Mutating a minibinder against a Falkowbacteria ribonuclease P protein

A tryptophan, the only one in the chain, was the most distinctive residue at this site on the ribonuclease P protein component from Candidatus Falkowbacteria. It sat on a helix beside hydrophobic strand residues, with lysines scattered around them.

Target sequence: MLPKANRLLKKEDFQKAWKGGGSFYTKNLGFKLRKTTNTTLKLGVVVSNKISKLATVRNKIKRQIREAVHSHIKDIAPGGYDLVIIALPNILKKPLEDIRKDVVIALNCFKILKK

Starting minibinder, 85 residues: SKKEELIEFLANRIGFFLVDALFEESDYDEDEVADVIVDINSIAVEALKKGKSPESIVEILSKKYGKGHSEPIKKALEEVEEELQ

Predicted complex (target, then binder):
């Protein structure tokens, strides 16, 4: 489970990552990344009610995305990052492995994985 | 199918560009941004599957989101058109 210290909690931090961050997307997920002066990655995950009106479904998707990112925390290059991930409608038909694959692709494209 | 994957990829790209344009001057929160992204993605995917022209997609999105934002929407769709070629 992703530790609370790696969770993006404040609304203004979401807005800063959203307006000023670099962007990448897959068919399942949208990604915004902002480099910060902190020393850790902070992750915010958004799953709209338009994806599913069932909170259990939305929470499962959030958990799957957080787990995919958490499995790579030690692989992330030193520095501070605010990462926001938004679920897209296609994610409803996808297994966890596709979510993990999309996360790895995005981290690599943002060039924040250790070499 | 690969055609469906390409359609979804292009629709996501349209959504990405339009969100940046729509929110550049606005004070939206993350739930509002996510709702707009999902709406744009759904509208663009449906339109692309029906073979609608880029101008038609711009018109649909401009009518829904684009009072004051039609130029950013046109620019985003022009960039997608270049990628299609």

All structures and effects described here were computed, and none was confirmed by experiment.

The starting binder met the target with two helices and the loop between them. Helix 1 ran past target Y25, K27 and K32, the loop reached target K11, Q15 and K19, and helix 2 covered target V46, I86 and P89. Binder V19, V33 and I37 gathered around the tryptophan, target W18. All mutations were in the binder, and each trial was compared with the baseline, meaning the best design up to that point.

1. D35G+I37M had a neutral predicted effect, so the baseline stayed. In helix 2, glycine gave up the hydrogen bond from D35 to target S48, while M37 stayed against target W18 and traded target I86 for L88. Binder D20 gained a hydrogen bond to target W18, and binder A34 reached target S48, so gains and losses may have cancelled.

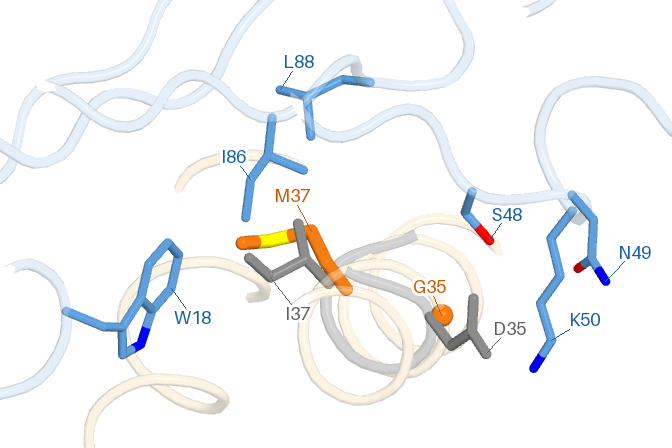
I37M and D35G near target W18, S48, I86 and L88, with old side chains gray, new ones orange and target residues blue. Here and below, any dashes link polar atoms that lie close in one sampled model; a bond that most other predictions lack is treated as absent in the text.

2. D29G+A34P was predicted to diminish binding. Loop residue D29 had rested against target K11, and A34 against target V46 and I86, but the mutant could not be placed reliably. Proline lacks the backbone hydrogen that a helix needs and may have distorted helix 2, while glycine may have loosened the loop.

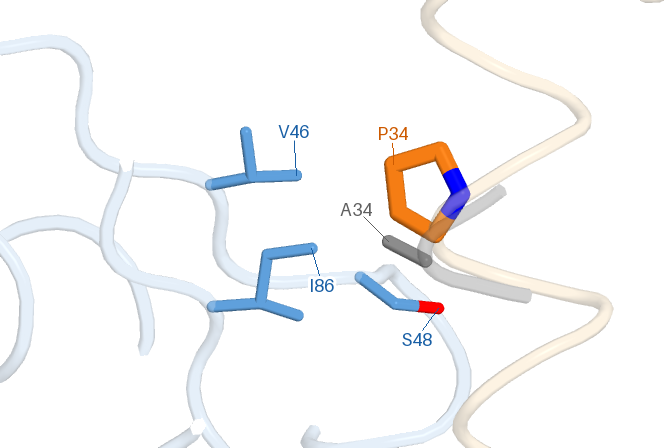
A34P beside target V46, S48 and I86.

3. For Y28L+V33E, the predicted effect was strongly negative. The backbone of loop residue Y28 had hydrogen-bonded to target Q15, and V33 in helix 2 had leaned on target W18. No dependable arrangement emerged afterwards. Burying a charge against the tryptophan was a plausible cause, although the loop mutation could have contributed.

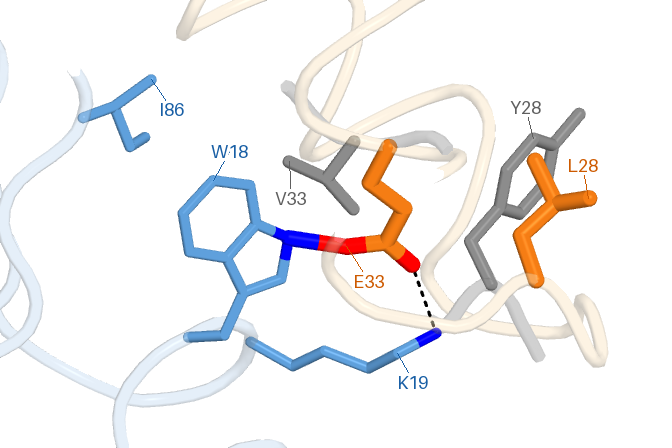
V33E and Y28L with target W18, K19 and I86.

4. N12G+E30A was predicted to boost binding and became the baseline. In helix 1, N12 had touched target Y25 and L88 and hydrogen-bonded to the backbone of target T26 and K27, whereas glycine only grazed L88. In helix 2, A30 kept the glutamate's contacts with target F14 and V46. Elsewhere, binder F9 reached target T26, binder Y28 reached target F14, and binder D20 hydrogen-bonded to target W18. Smaller residues may have let the helices settle closer, and alanine removed a charge from a hydrophobic patch, but neither mutation was tested alone.

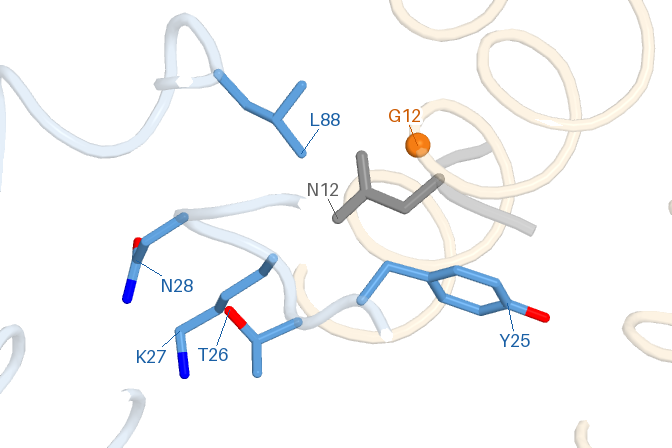
N12G next to target Y25, T26, K27 and L88.

5. E5R+F17S left predicted binding about the same and was not kept. Both sites lay in helix 1. E5 had touched target K27, and arginine put a like charge near that lysine, while serine lost the faint contact of F17 with target Y25. The repulsion had no evident cost, perhaps because flexible, exposed side chains can move apart.

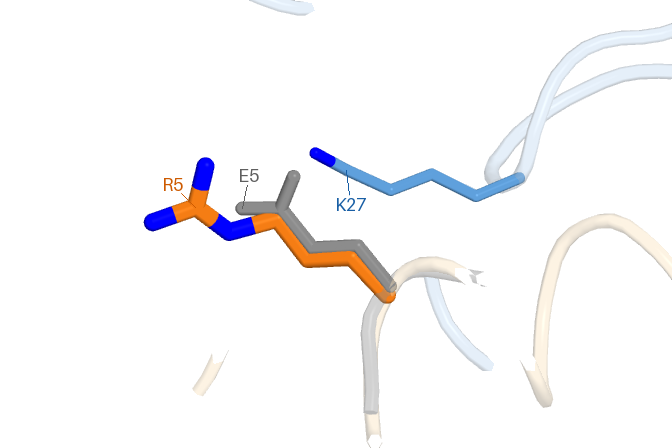
E5R near target K27.

6. The predicted effect of E8A+Y28M was positive, and both mutations were carried forward. A8 in helix 1 still touched target N90. In the loop, M28 kept the backbone hydrogen bond to target Q15 but lost the tyrosine's contacts with target F14, W18 and K19. Binder E5 gained a salt bridge to target K94, and binder F16 and F23 reached target L88 and Q15, respectively. Other contacts disappeared, including the hydrogen bond from binder D27 to target Q15, so the exchange offered no simple explanation.

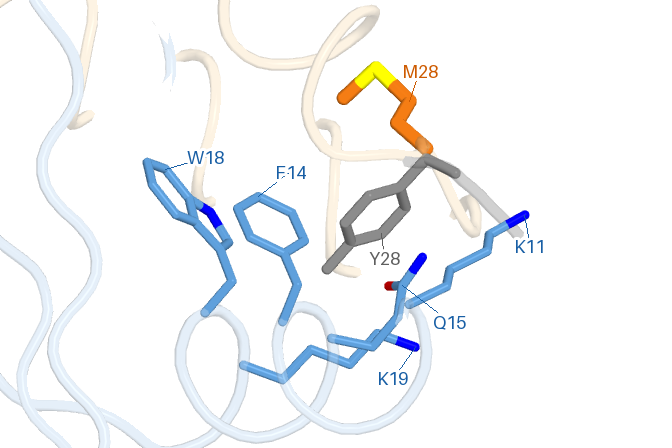
Y28M among target F14, Q15, W18 and K19.

7. D35N+V38L had a negative predicted effect. Both helix 2 positions kept their partners, target S48 and K50 for N35 and target K50, I51 and P89 for L38. However, binder F16, A34 and D39 lost packing against target L88, S48 and K50, respectively. The larger leucine may have nudged the helix outward, or removing an acid may have weakened attraction to the lysine.

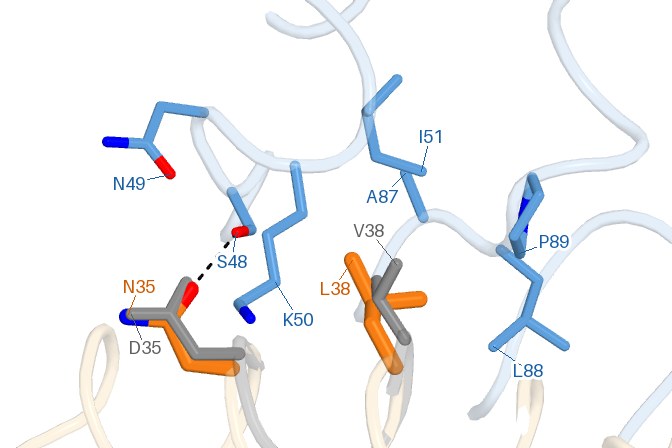
V38L and D35N alongside target S48, K50, I51 and P89.

8. F16M+N41S was predicted to diminish binding. From helix 1, F16 had spanned target W18, Y25, G30, I86 and L88, and methionine no longer reached I86 or L88. In helix 2, S41 touched target P89 as asparagine had. Losing the broad aromatic ring therefore seemed the likelier cause.

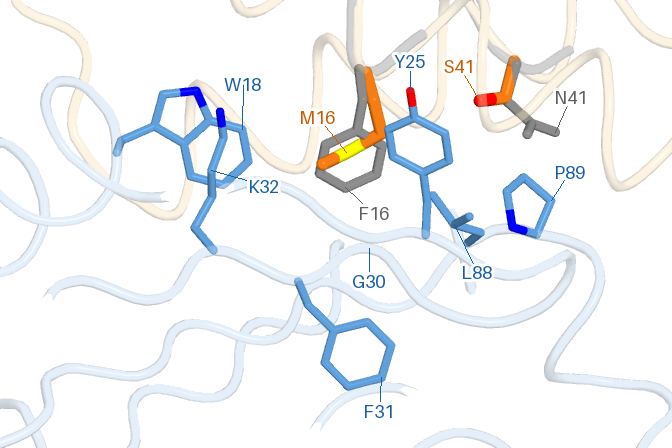
F16M and N41S with target W18, Y25, G30, L88 and P89.

9. With F23M+N41M, the prediction was essentially unchanged and the baseline stood. M23 in helix 1 held target W18 and K19 but let go of Q15, while M41 added target L88 to its contact with P89. Binder E5, A8 and F9 lost interactions with target K94, N90 and T26, respectively, possibly offsetting the added packing.

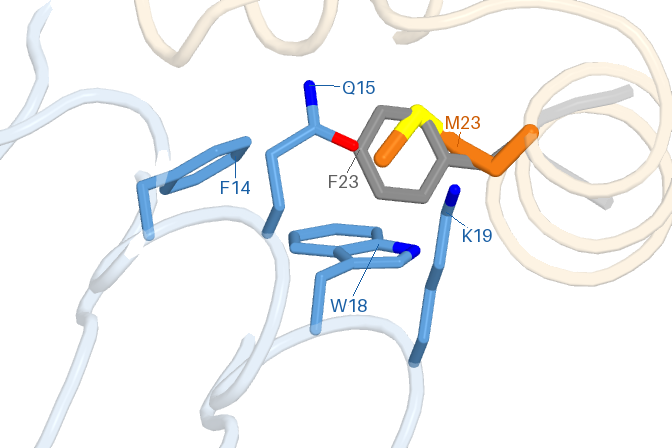
F23M beside target Q15, W18 and K19.

10. The predicted effect of F16M+D29A was negative. Methionine again lost target I86 and L88. Loop residue D29 had only brushed target K11, F14 and Q15, and alanine brushed just F14. Seeing the same loss with a different companion mutation strengthened the inference that position 16 needed its ring.

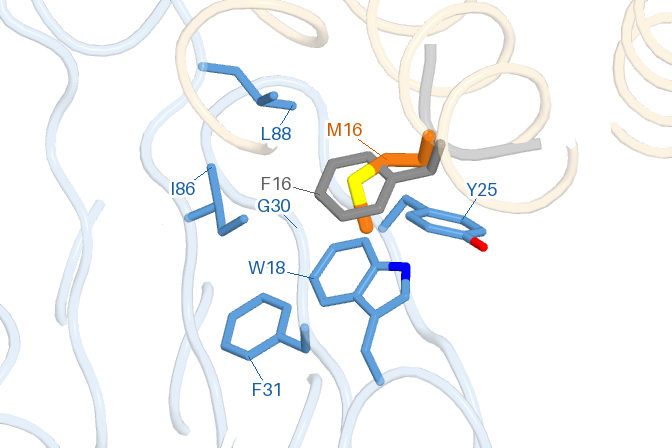
F16M among target W18, Y25, G30, I86 and L88.

11. D27N+A34M was predicted to diminish binding sharply. In the loop, N27 lost the salt bridge to target K19, although binder D29 gained one to target K11. M34 kept target V46 and exchanged S48 for I86, while binder F16, V33 and I37 came away from target L88, F14 and I86, respectively. Methionine may have wedged the surfaces apart, with the missing charge adding to the cost.

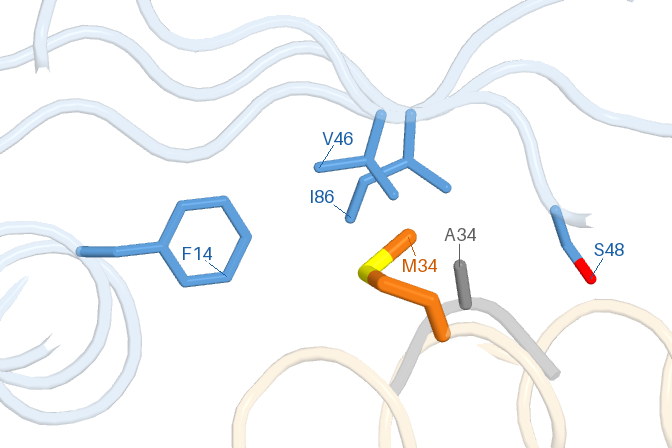
A34M near target F14, V46, S48 and I86.

12. I37M+S42R had a positive predicted effect and became the baseline. In helix 2, S42 had lacked a stable partner, whereas arginine hydrogen-bonded to the backbone of target K50 and lay against target P89. M37 kept target W18 but lost I86. Helix 1 contacts also shifted, with binder A8 reaching target K27, binder F9 reaching target Y25, and binder F16 trading target L88 for K32. Arginine's long reach was an appealing explanation, but the earlier neutral I37M trial included another mutation, so the credit remained shared.

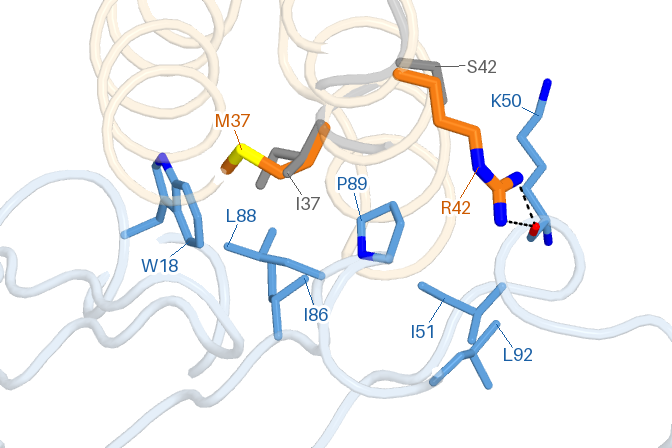
I37M and S42R with target W18, K50, I86 and P89.

13. M37F+E83D produced a large negative predicted effect. Phenylalanine contacted target I86 and L88 in place of W18, and binder E5 and F9 lost their hold on target K27, K94 and T26. Position 83, in a loop near the chain's end, had no lasting target contact in either form. The rigid ring probably fitted poorly where isoleucine and methionine had been accommodated.

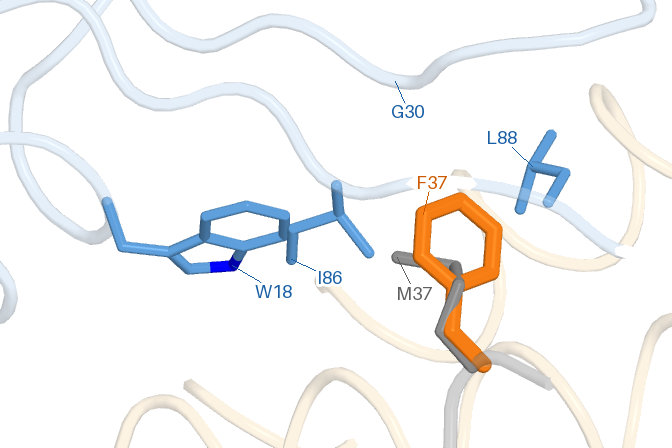
M37F next to target W18, G30, I86 and L88.

14. A34Y+D39Y was predicted to diminish binding greatly. In helix 2, A34 had touched target V46 and D39 had formed a salt bridge with target K50. The mutant's placement was too uncertain to read new contacts. Crowding at position 34 would fit the earlier methionine result, though removing the acid could also have mattered.

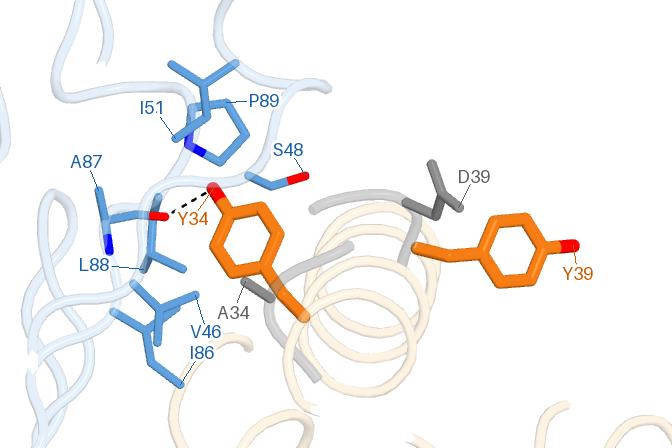
A34Y and D39Y near target V46, S48, I51, I86 and P89.

15. E5D+N41A made no appreciable difference to the prediction and was set aside. D5 preserved the salt bridges to target K27 and K94, and A41 still touched target P89. Binder M37 gained target L88, while binder A8 lost target K27. The shorter side chains apparently did much the same jobs.

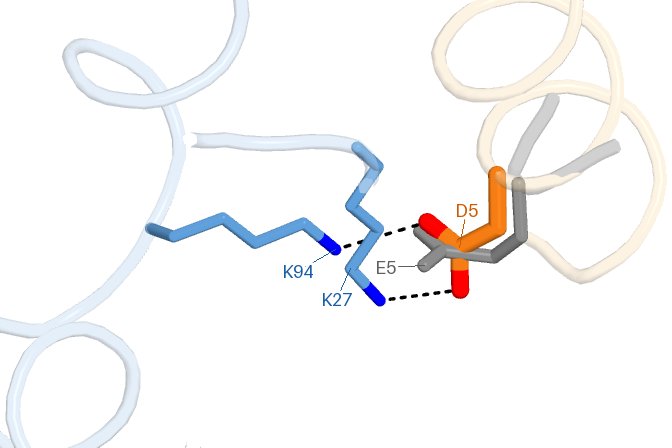
E5D with target K27 and K94.

16. For E5D+L6A, the predicted effect was neutral, leaving the baseline in place. Aspartate again paired with target K27 and K94, and position 6 in helix 1 had no persistent target partner before or after. Either acid seemed adequate for reaching these flexible lysines.

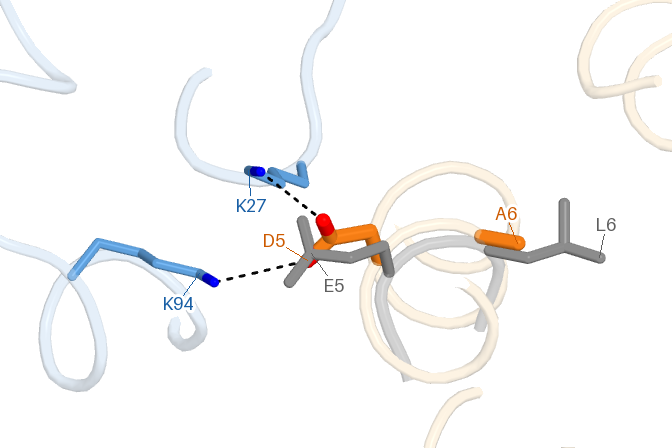
E5D and L6A shown with target K27 and K94.

17. F17M+V33K was predicted to diminish binding. Position 17 only skimmed target Y25 either way. K33 stayed against target W18 but lost F14. Binder F16 and F23 lost the tryptophan, and F23 also left target Q15, although binder A30 and M37 gained contacts. Together with V33E, this suggested that a longer, charged side chain of either sign suited the aromatic patch poorly.

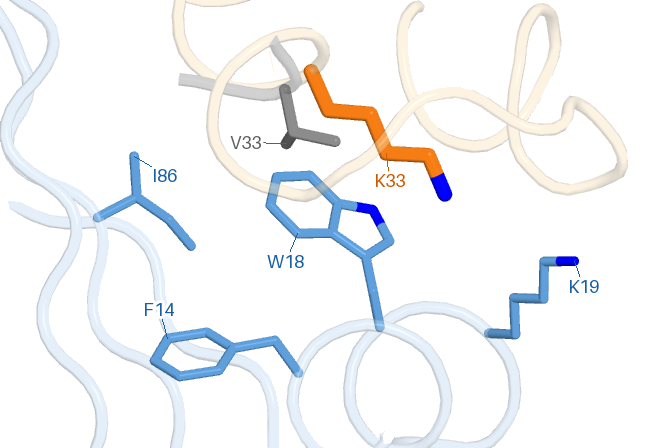
V33K beside target F14, W18, K19 and I86.

18. The predicted effect of A34M+R42S was strongly negative. A34 had rested on target V46, and R42 had engaged target P89 and the backbone of K50. No reliable placement was found for the mutant. It combined extra bulk at position 34 with loss of the arginine, and either or both could have been responsible.

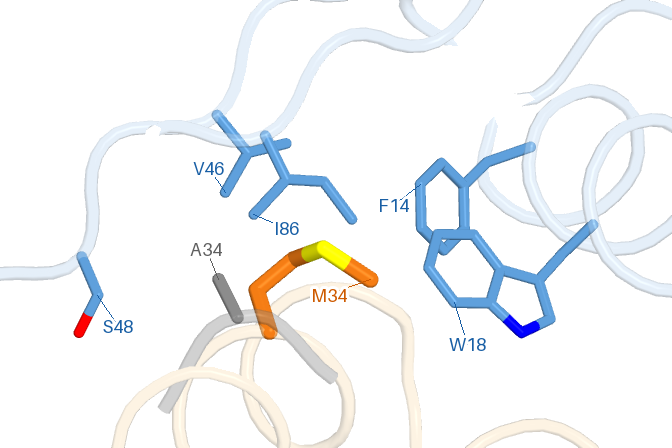
A34M with target F14, W18, V46, S48 and I86.

The best design came from trial 12. It carried E8A+N12G+Y28M+E30A+I37M+S42R, had a confidently modelled interface, and was predicted to bind far better than the start.

Final sequence: SKKEELIAFLAGRIGFFLVDALFEESDMDADEVADVMVDINRIAVEALKKGKSPESIVEILSKKYGKGHSEPIKKALEEVEEELQ

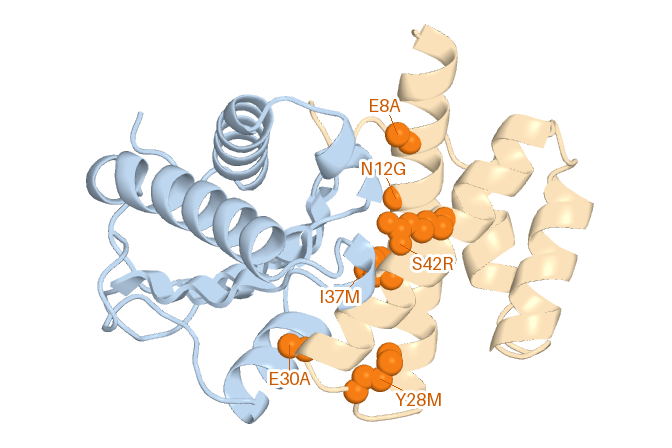
The final complex, with the target pale blue, the binder pale orange and side chains that differ from the start as orange spheres.

Overall, the predictions favored a closely fitted hydrophobic core around target W18. On the binder, that meant an aromatic ring at 16, a compact nonpolar residue at 33 and methionine or isoleucine at 37, supported by V19 and F23. Small residues appeared to suit the close approaches, with alanine at 34 against target V46, and glycine at 12 together with alanine at 30. Alanine at 8 and methionine at 28 were also favored as a pair.

Around that core, the preferred design matched acids to lysines: binder E5 with target K27 and K94, binder D20 with target K32, and binder D39 with target K50. Hydrogen bonds ran from binder R13 to target Y25, from binder D35 to target S48, and from binder R42 to the target backbone, so even this lysine-rich surface had room for arginine. Binder positions 5 and 41 tolerated varied side chains.

Since mutations came in pairs, advice on single positions remained an inference. With that caveat, the predictions favored avoiding proline or bulk at binder position 34, charge at 33, phenylalanine at 37, methionine at 16, and the combination D35N+V38L.